The binder covers a largely helical surface of a SWIM-type domain-containing protein from Candidatus Bathyarchaeota, where exposed hydrophobic side chains, some on neighbouring strands and loops, lie among charged residues. It is a minibinder of 65 residues and meets this surface with its first and third helices.

The target sequence is MEAALKREDELLAEACREASERGSLSSRYRKLLAQRFGKRFENAWKAVVEGTVKKYVFQPSGRVIWIVVGKERDYQVLPEVDYCTCDDYYYRVLDGEALLCYHLIAQRLAKALNRYERVEAEENLYETFMSEWRYIRKKWFQQ

The starting binder is SEERREKMVMIMMKQLDKLAEEFKDDPEAQEQVEEQKKLILKLEDVKEIVKEVAELIEDLFYTKQ

A model of the two together, with the target as the first chain:
Amino acid sequence: MEAALKREDELLAEACREASERGSLSSRYRKLLAQRFGKRFENAWKAVVEGTVKKYVFQPSGRVIWIVVGKERDYQVLPEVDYCTCDDYYYRVLDGEALLCYHLIAQRLAKALNRYERVEAEENLYETFMSEWRYIRKKWFQQ
Amino acid sequence: SEERREKMVMIMMKQLDKLAEEFKDDPEAQEQVEEQKKLILKLEDVKEIVKEVAELIEDLFYTKQ
Repeated sequence: MEAALKREDELLAEACREASERGSLSSRYRKLLAQRFGKRFENAWKAVVEGTVKKYVFQPSGRVIWIVVGKERDYQVLPEVDYCTCDDYYYRVLDGEALLCYHLIAQRLAKALNRYERVEAEENLYETFMSEWRYIRKKWFQQ
Repeated sequence: SEERREKMVMIMMKQLDKLAEEFKDDPEAQEQVEEQKKLILKLEDVKEIVKEVAELIEDLFYTKQ
């Protein structure tokens, strides 16, 4: 499991590095990512193409929140620590699977391709975003 | 199972290492990460282990970023 997670992370990093340099994701890497990640890649790529990956930049601090818009709700992604507020992150961790949910994959691809919606937000909305997610997550852990 | 718990602790320790690296220049954050490492080693419930790590991640990003 730890070795498999490392291989997934390395492949994704390679693909993102090339995508950042080229401005596009090559056919080769699209096939390799689809083979390795399956539906997680399909869902991630759909999110990038449909423009549902968003970078919120809060002014004046410049703090950033990455959001992936889902069917039922929005999910916060903290790419620096491979963390996502989605149910899939929670269940995948509990099942001992890799930590890369499709939202994390989507954010990495969107950033590498510079294909995301940039949203400027007032600083006071930052606390609202964090409070709402903490409330949802707290309720979630009670289940 | 104890095997599942041990696996979860290993995964969450890796998450905590990433968190420590992100806040490497913040001694208070380093102390909080070390305290969290000690806490999850004592916890028996895998849901509590994940919860405690998730809460610290969100708290540090909310307060220090």

All structures and binding outcomes described here are computational predictions, not measurements.

The substitution K18Y, in the binder's first helix, is expected to leave affinity essentially unchanged. Lysine rests against target Val81 and forms a salt bridge with Asp82, whereas tyrosine lies against both without the charge pair. The salt bridge thus appears replaceable, and the starting design is retained.

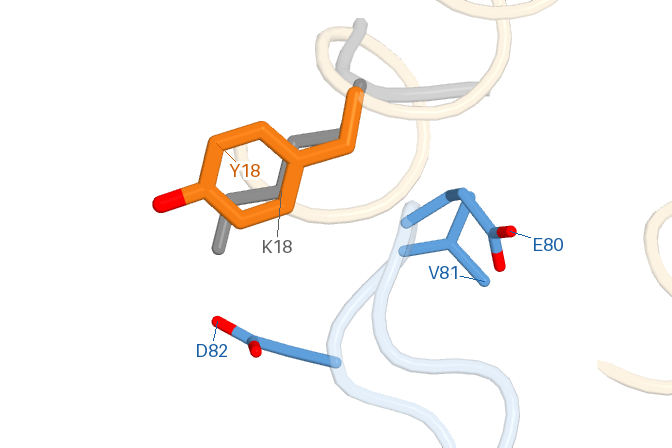
K18Y is shown beside target Glu80, Val81 and Asp82, with the old side chain in gray, the new one in orange and the target in blue. Here and below, any dashes link polar atoms that lie close in one sampled model; the text follows the consensus of the predictions, so the two can differ.

M8V, in the same helix, is expected to enhance affinity greatly. Methionine and valine both touch target Val93 and Leu94, but in the mutant, binder Ile11 also reaches target Glu97 and Ala98. The compact side chain may let the helix settle more closely against this loop. This mutant becomes the best design so far.

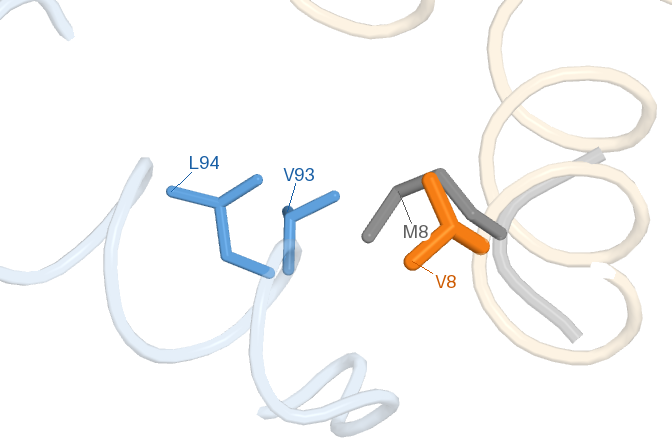
M8V is shown with target Val93 and Leu94.

With Val8 in place, M12W is expected to reduce affinity and is set aside. Tryptophan keeps methionine's contact with target Val93 and extends to Tyr89, which loses its hydrogen bond to binder Gln15. The added bulk plausibly disturbs a polar interaction worth more than the new packing.

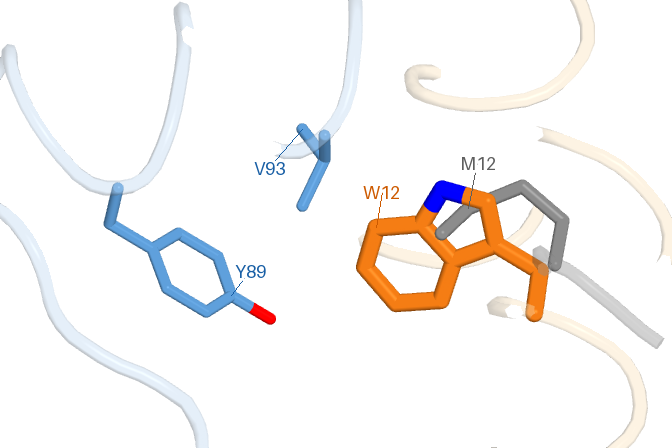
M12W is shown with target Tyr89 and Val93.

Combining V8W with Q65Y, at the binder's C terminus, is expected to reduce affinity sharply. Trp8 gives up target Leu94 to lie against Arg92, Val93 and Leu99, while binder Ile11 loses target Val93, Gly96 and Glu97. Where glutamine only grazed target Arg63 and Tyr126, Tyr65 packs against them and hydrogen bonds with Arg63 and Glu80. Crowding at position 8 is a likely cause, although the effects cannot be separated. Neither substitution is kept.

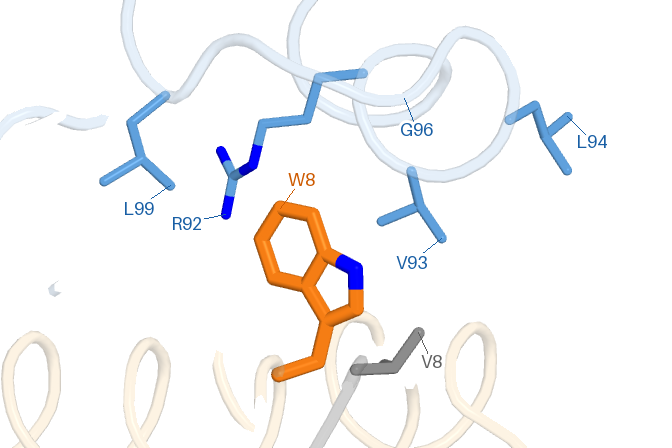
V8W is shown among target Arg92, Val93, Leu94, Gly96 and Leu99.

In the third helix, K51W makes no appreciable difference to predicted affinity. Lysine touches target Phe141, and tryptophan adds Arg137 and Lys138. Losses elsewhere, including the contact of binder Val50 with target Leu94, may offset this broader coverage. Lys51 stays.

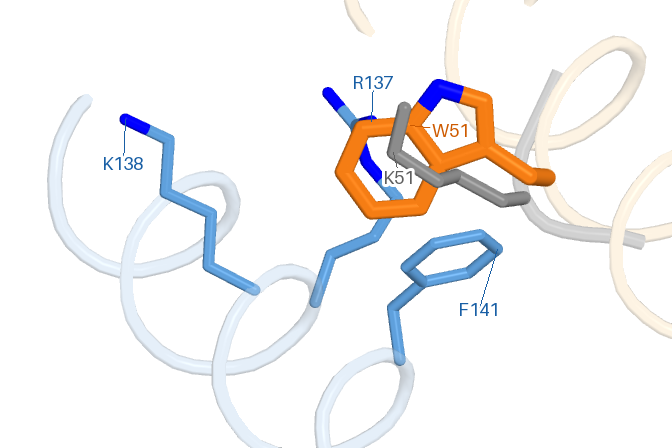
K51W is shown with target Arg137, Lys138 and Phe141.

Reduced affinity is expected from F61V, further along that helix. Phenylalanine spans target Leu78, Glu80 and Val81, but valine reaches only Leu78. Hydrophobic character alone seems insufficient without the reach of the ring, and Phe61 is retained.

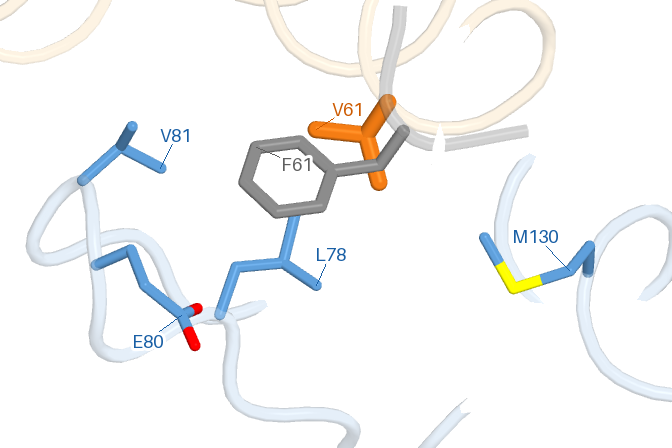
F61V is shown with target Leu78, Glu80, Val81 and Met130.

The V8F mutant is expected to have lower affinity than the best design so far. The ring still contacts target Val93 and Leu94, but binder Arg4 loses its hydrogen bond to the Leu94 backbone, and binder Ile11 loses the loop contacts that arrived with valine. This supports the inference that bulk here holds the first helix away from the target. Val8 remains.

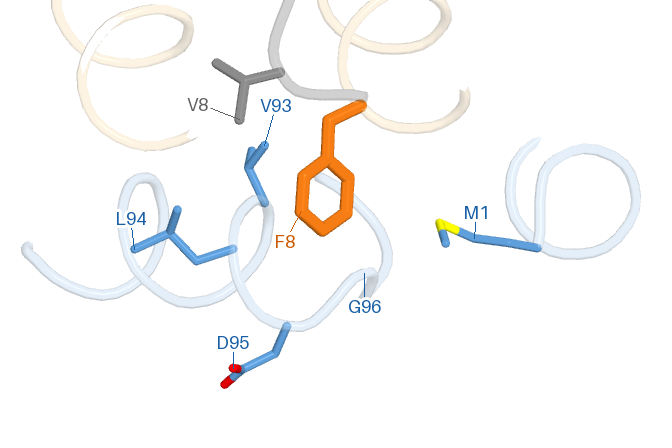
V8F is shown among target Met1, Val93, Leu94, Asp95 and Gly96.

L19R, in the first helix, is expected to reduce affinity severely and is discarded. Leucine only brushes target Val81, and the mutant cannot be placed reliably on the target, so contacts do not explain the loss. One possibility is that leucine supports the binder's own fold in a way that a charged side chain cannot.

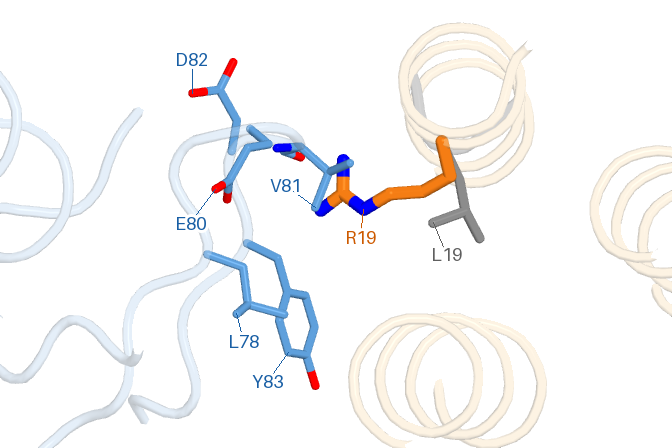
The L19R mutant is laid onto the earlier design's pose, near target Leu78, Glu80, Val81, Asp82 and Tyr83.

When K18Y is made in the Val8 background, expected affinity is about the same. Tyrosine again trades the salt bridge with target Asp82 for packing, and here it also hydrogen bonds to target Asp9. The exchange appears to be an even one, and Lys18 is kept.

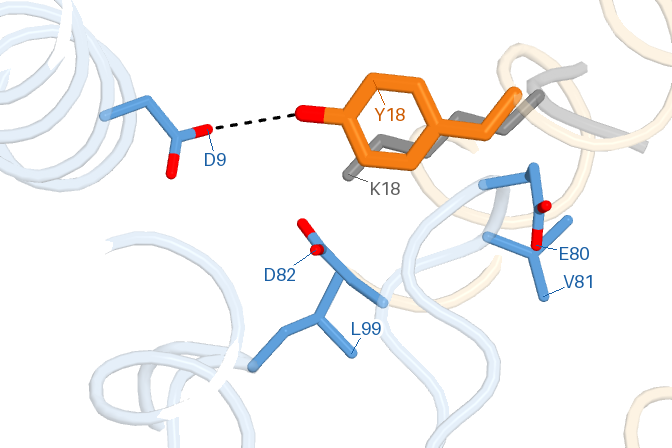
K18Y is shown with target Asp9, Glu80, Val81, Asp82 and Leu99.

At the end of the third helix, Y62R is expected to enhance affinity. Tyrosine lies against target Glu127, Met130 and Arg134. Arginine keeps the packing with Glu127 and Met130, forms a salt bridge with Glu127, and hydrogen bonds through its backbone to target Arg63. A flexible chain may suit this site better than a rigid ring, with the charge possibly helping. The mutant, carrying Val8 and Arg62, is now the best design so far.

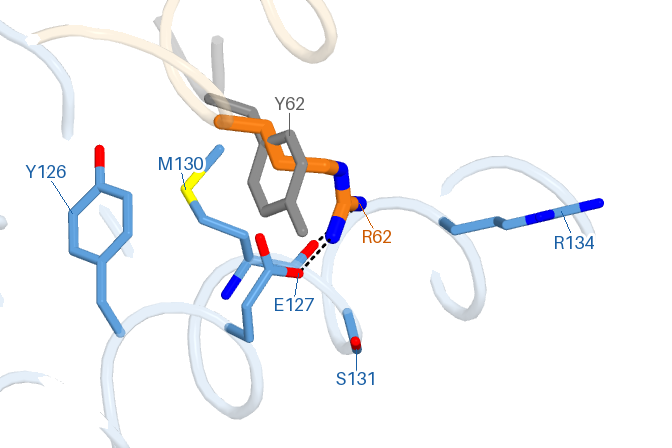
Y62R is shown with target Tyr126, Glu127, Met130, Ser131 and Arg134.

A large reduction in affinity is expected for the adjacent substitution F61D, which is not kept. Phenylalanine covers target Leu78 and Val81, whereas aspartate finds no lasting partner and the binder adopts a different pose. A short, charged group is presumably ill suited to this hydrophobic patch, especially near the target's acidic Glu80.

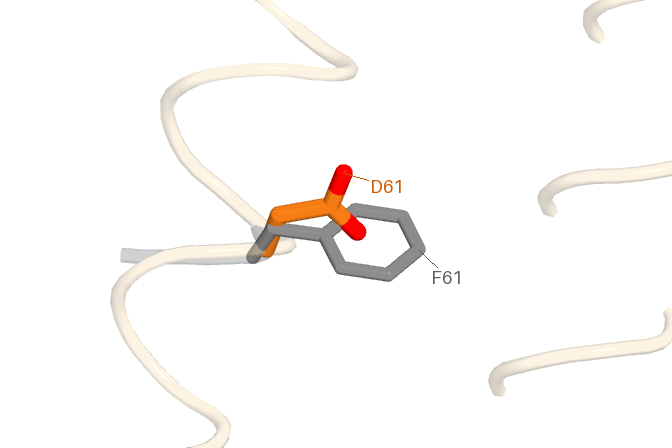
F61D is shown with the old binder laid onto the new pose, where no target residue is close enough to be drawn.

Reversing a charge in the first helix with E22R is expected to be neutral for affinity. Glutamate sits close to the like charge of target Glu80, and arginine turns this into a salt bridge. The pair may be too exposed to water to matter, or the loss of binder backbone hydrogen bonds to target Arg63 may cancel its benefit. Glu22 stays.

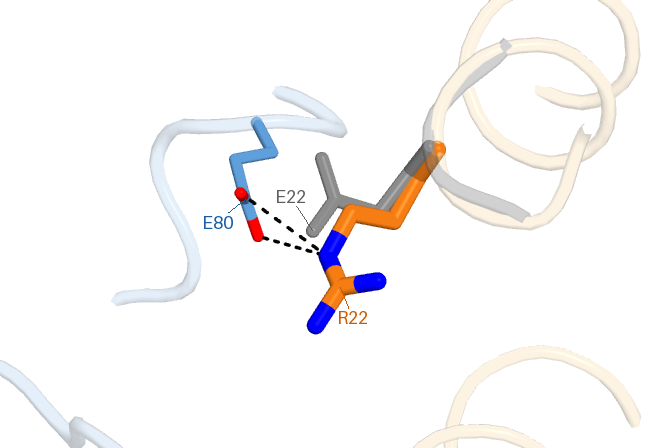
E22R is shown beside target Glu80.

Together, I11L and K14I in the first helix are expected to enhance affinity. Leu11 keeps isoleucine's contacts with target Gly96 and Leu99 and exchanges Glu97 for Ala98. Ile14 lightly touches target Leu99, replacing a lysine that has no stable partner in this background, and binder Gln15 now also meets Leu99. Better nonpolar coverage of this loop may account for the gain, though neither substitution can be credited alone. Both are carried forward.

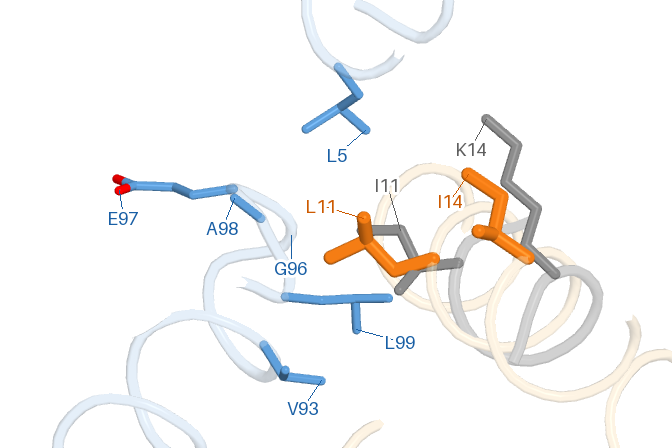
I11L and K14I are shown with target Leu5, Val93, Gly96, Glu97, Ala98 and Leu99.

The double mutant K7H and R62M, which alters both contacting helices, shows little change in expected affinity and is not adopted. Histidine touches target Met1 and Gly96 as lysine does. Methionine preserves the packing against target Glu127 and Met130, giving up the salt bridge but also removing a positive charge near target Arg134. Unless His7 masks a loss, flexible packing at position 62 may matter more than charge.

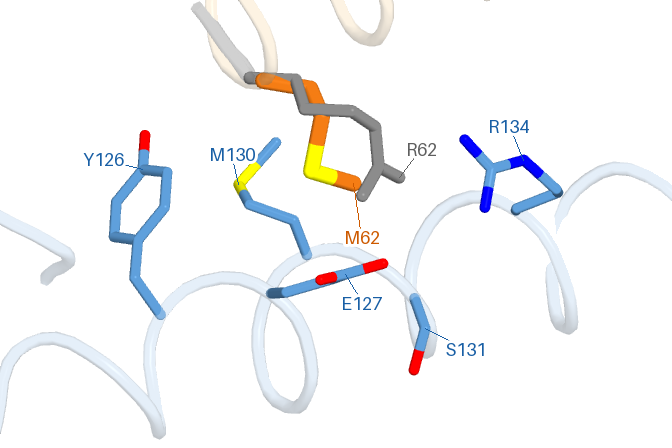
R62M is shown with target Tyr126, Glu127, Met130, Ser131 and Arg134.

Q15W, midway along the first helix, is expected to reduce affinity greatly. Glutamine hydrogen bonds to target Tyr89 and to the backbone of Val81 and Asp82. Tryptophan replaces these bonds with packing against target Tyr89 and Val93, and binder Met12 loses its own contact with Val93. The ring probably leaves polar groups unsatisfied while crowding its neighbours, and Gln15 is retained.

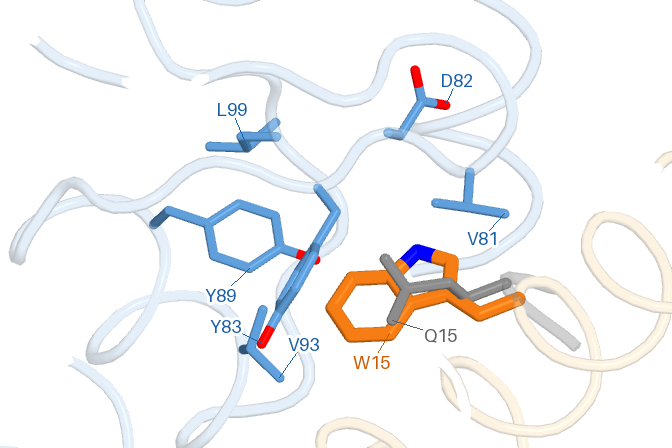
Q15W is shown among target Val81, Asp82, Tyr83, Tyr89, Val93 and Leu99.

Affinity is expected to hold steady with E58Q in the third helix. Glutamate forms salt bridges with target Arg134 and Arg137, while glutamine hydrogen bonds to target Tyr83 and Arg137, and both rest against Trp133. Neutral hydrogen bonds apparently compensate for the lost charge pairs. The substitution is not taken forward.

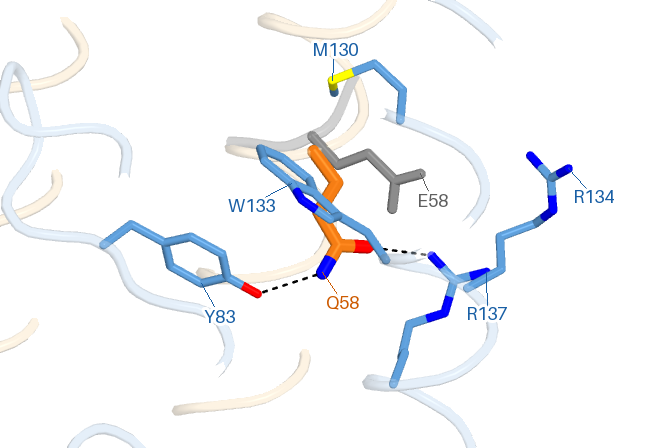
E58Q is shown with target Tyr83, Met130, Trp133, Arg134 and Arg137.

The best design overall carries M8V, I11L, K14I and Y62R. Its interface is modelled with confidence, and it is expected to have much higher affinity than the starting binder.

Its sequence is SEERREKVVMLMMIQLDKLAEEFKDDPEAQEQVEEQKKLILKLEDVKEIVKEVAELIEDLFRTKQ

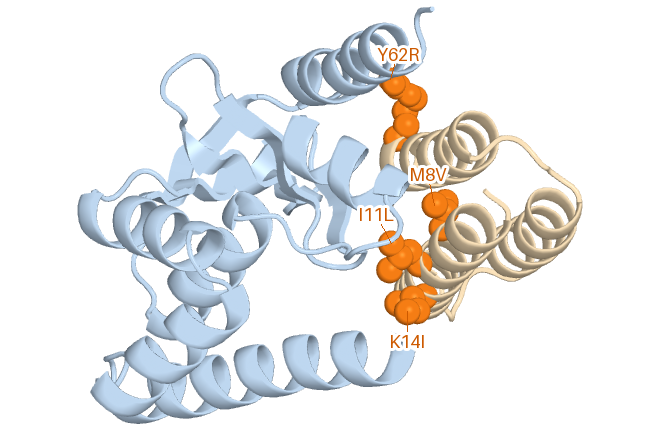
The final complex is shown with the target in pale blue, the binder in pale orange and the side chains introduced by M8V, I11L, K14I and Y62R as orange spheres.

Against this target, the predictions favor side chains matched in size and polarity to each patch. On the binder's first helix, this means a compact valine at position 8 against target Leu94, and a glutamine at 15 to hydrogen bond with target Tyr89 and the backbone of Val81 and Asp82. Leucine at 11 and isoleucine at 14 are favored as a pair near target Leu99. On the third helix, the preference is for phenylalanine at 61 over target Leu78 and Val81, and for a long, flexible side chain such as arginine at 62 beside target Glu127 and Met130.

The predictions disfavor aromatic bulk at binder positions 8, 12 and 15, arginine in place of Leu19, and a small or acidic residue at 61. The substitutions tried at binder positions 18, 22, 51 and 58 make little difference, so an added contact or salt bridge does not by itself imply higher predicted affinity.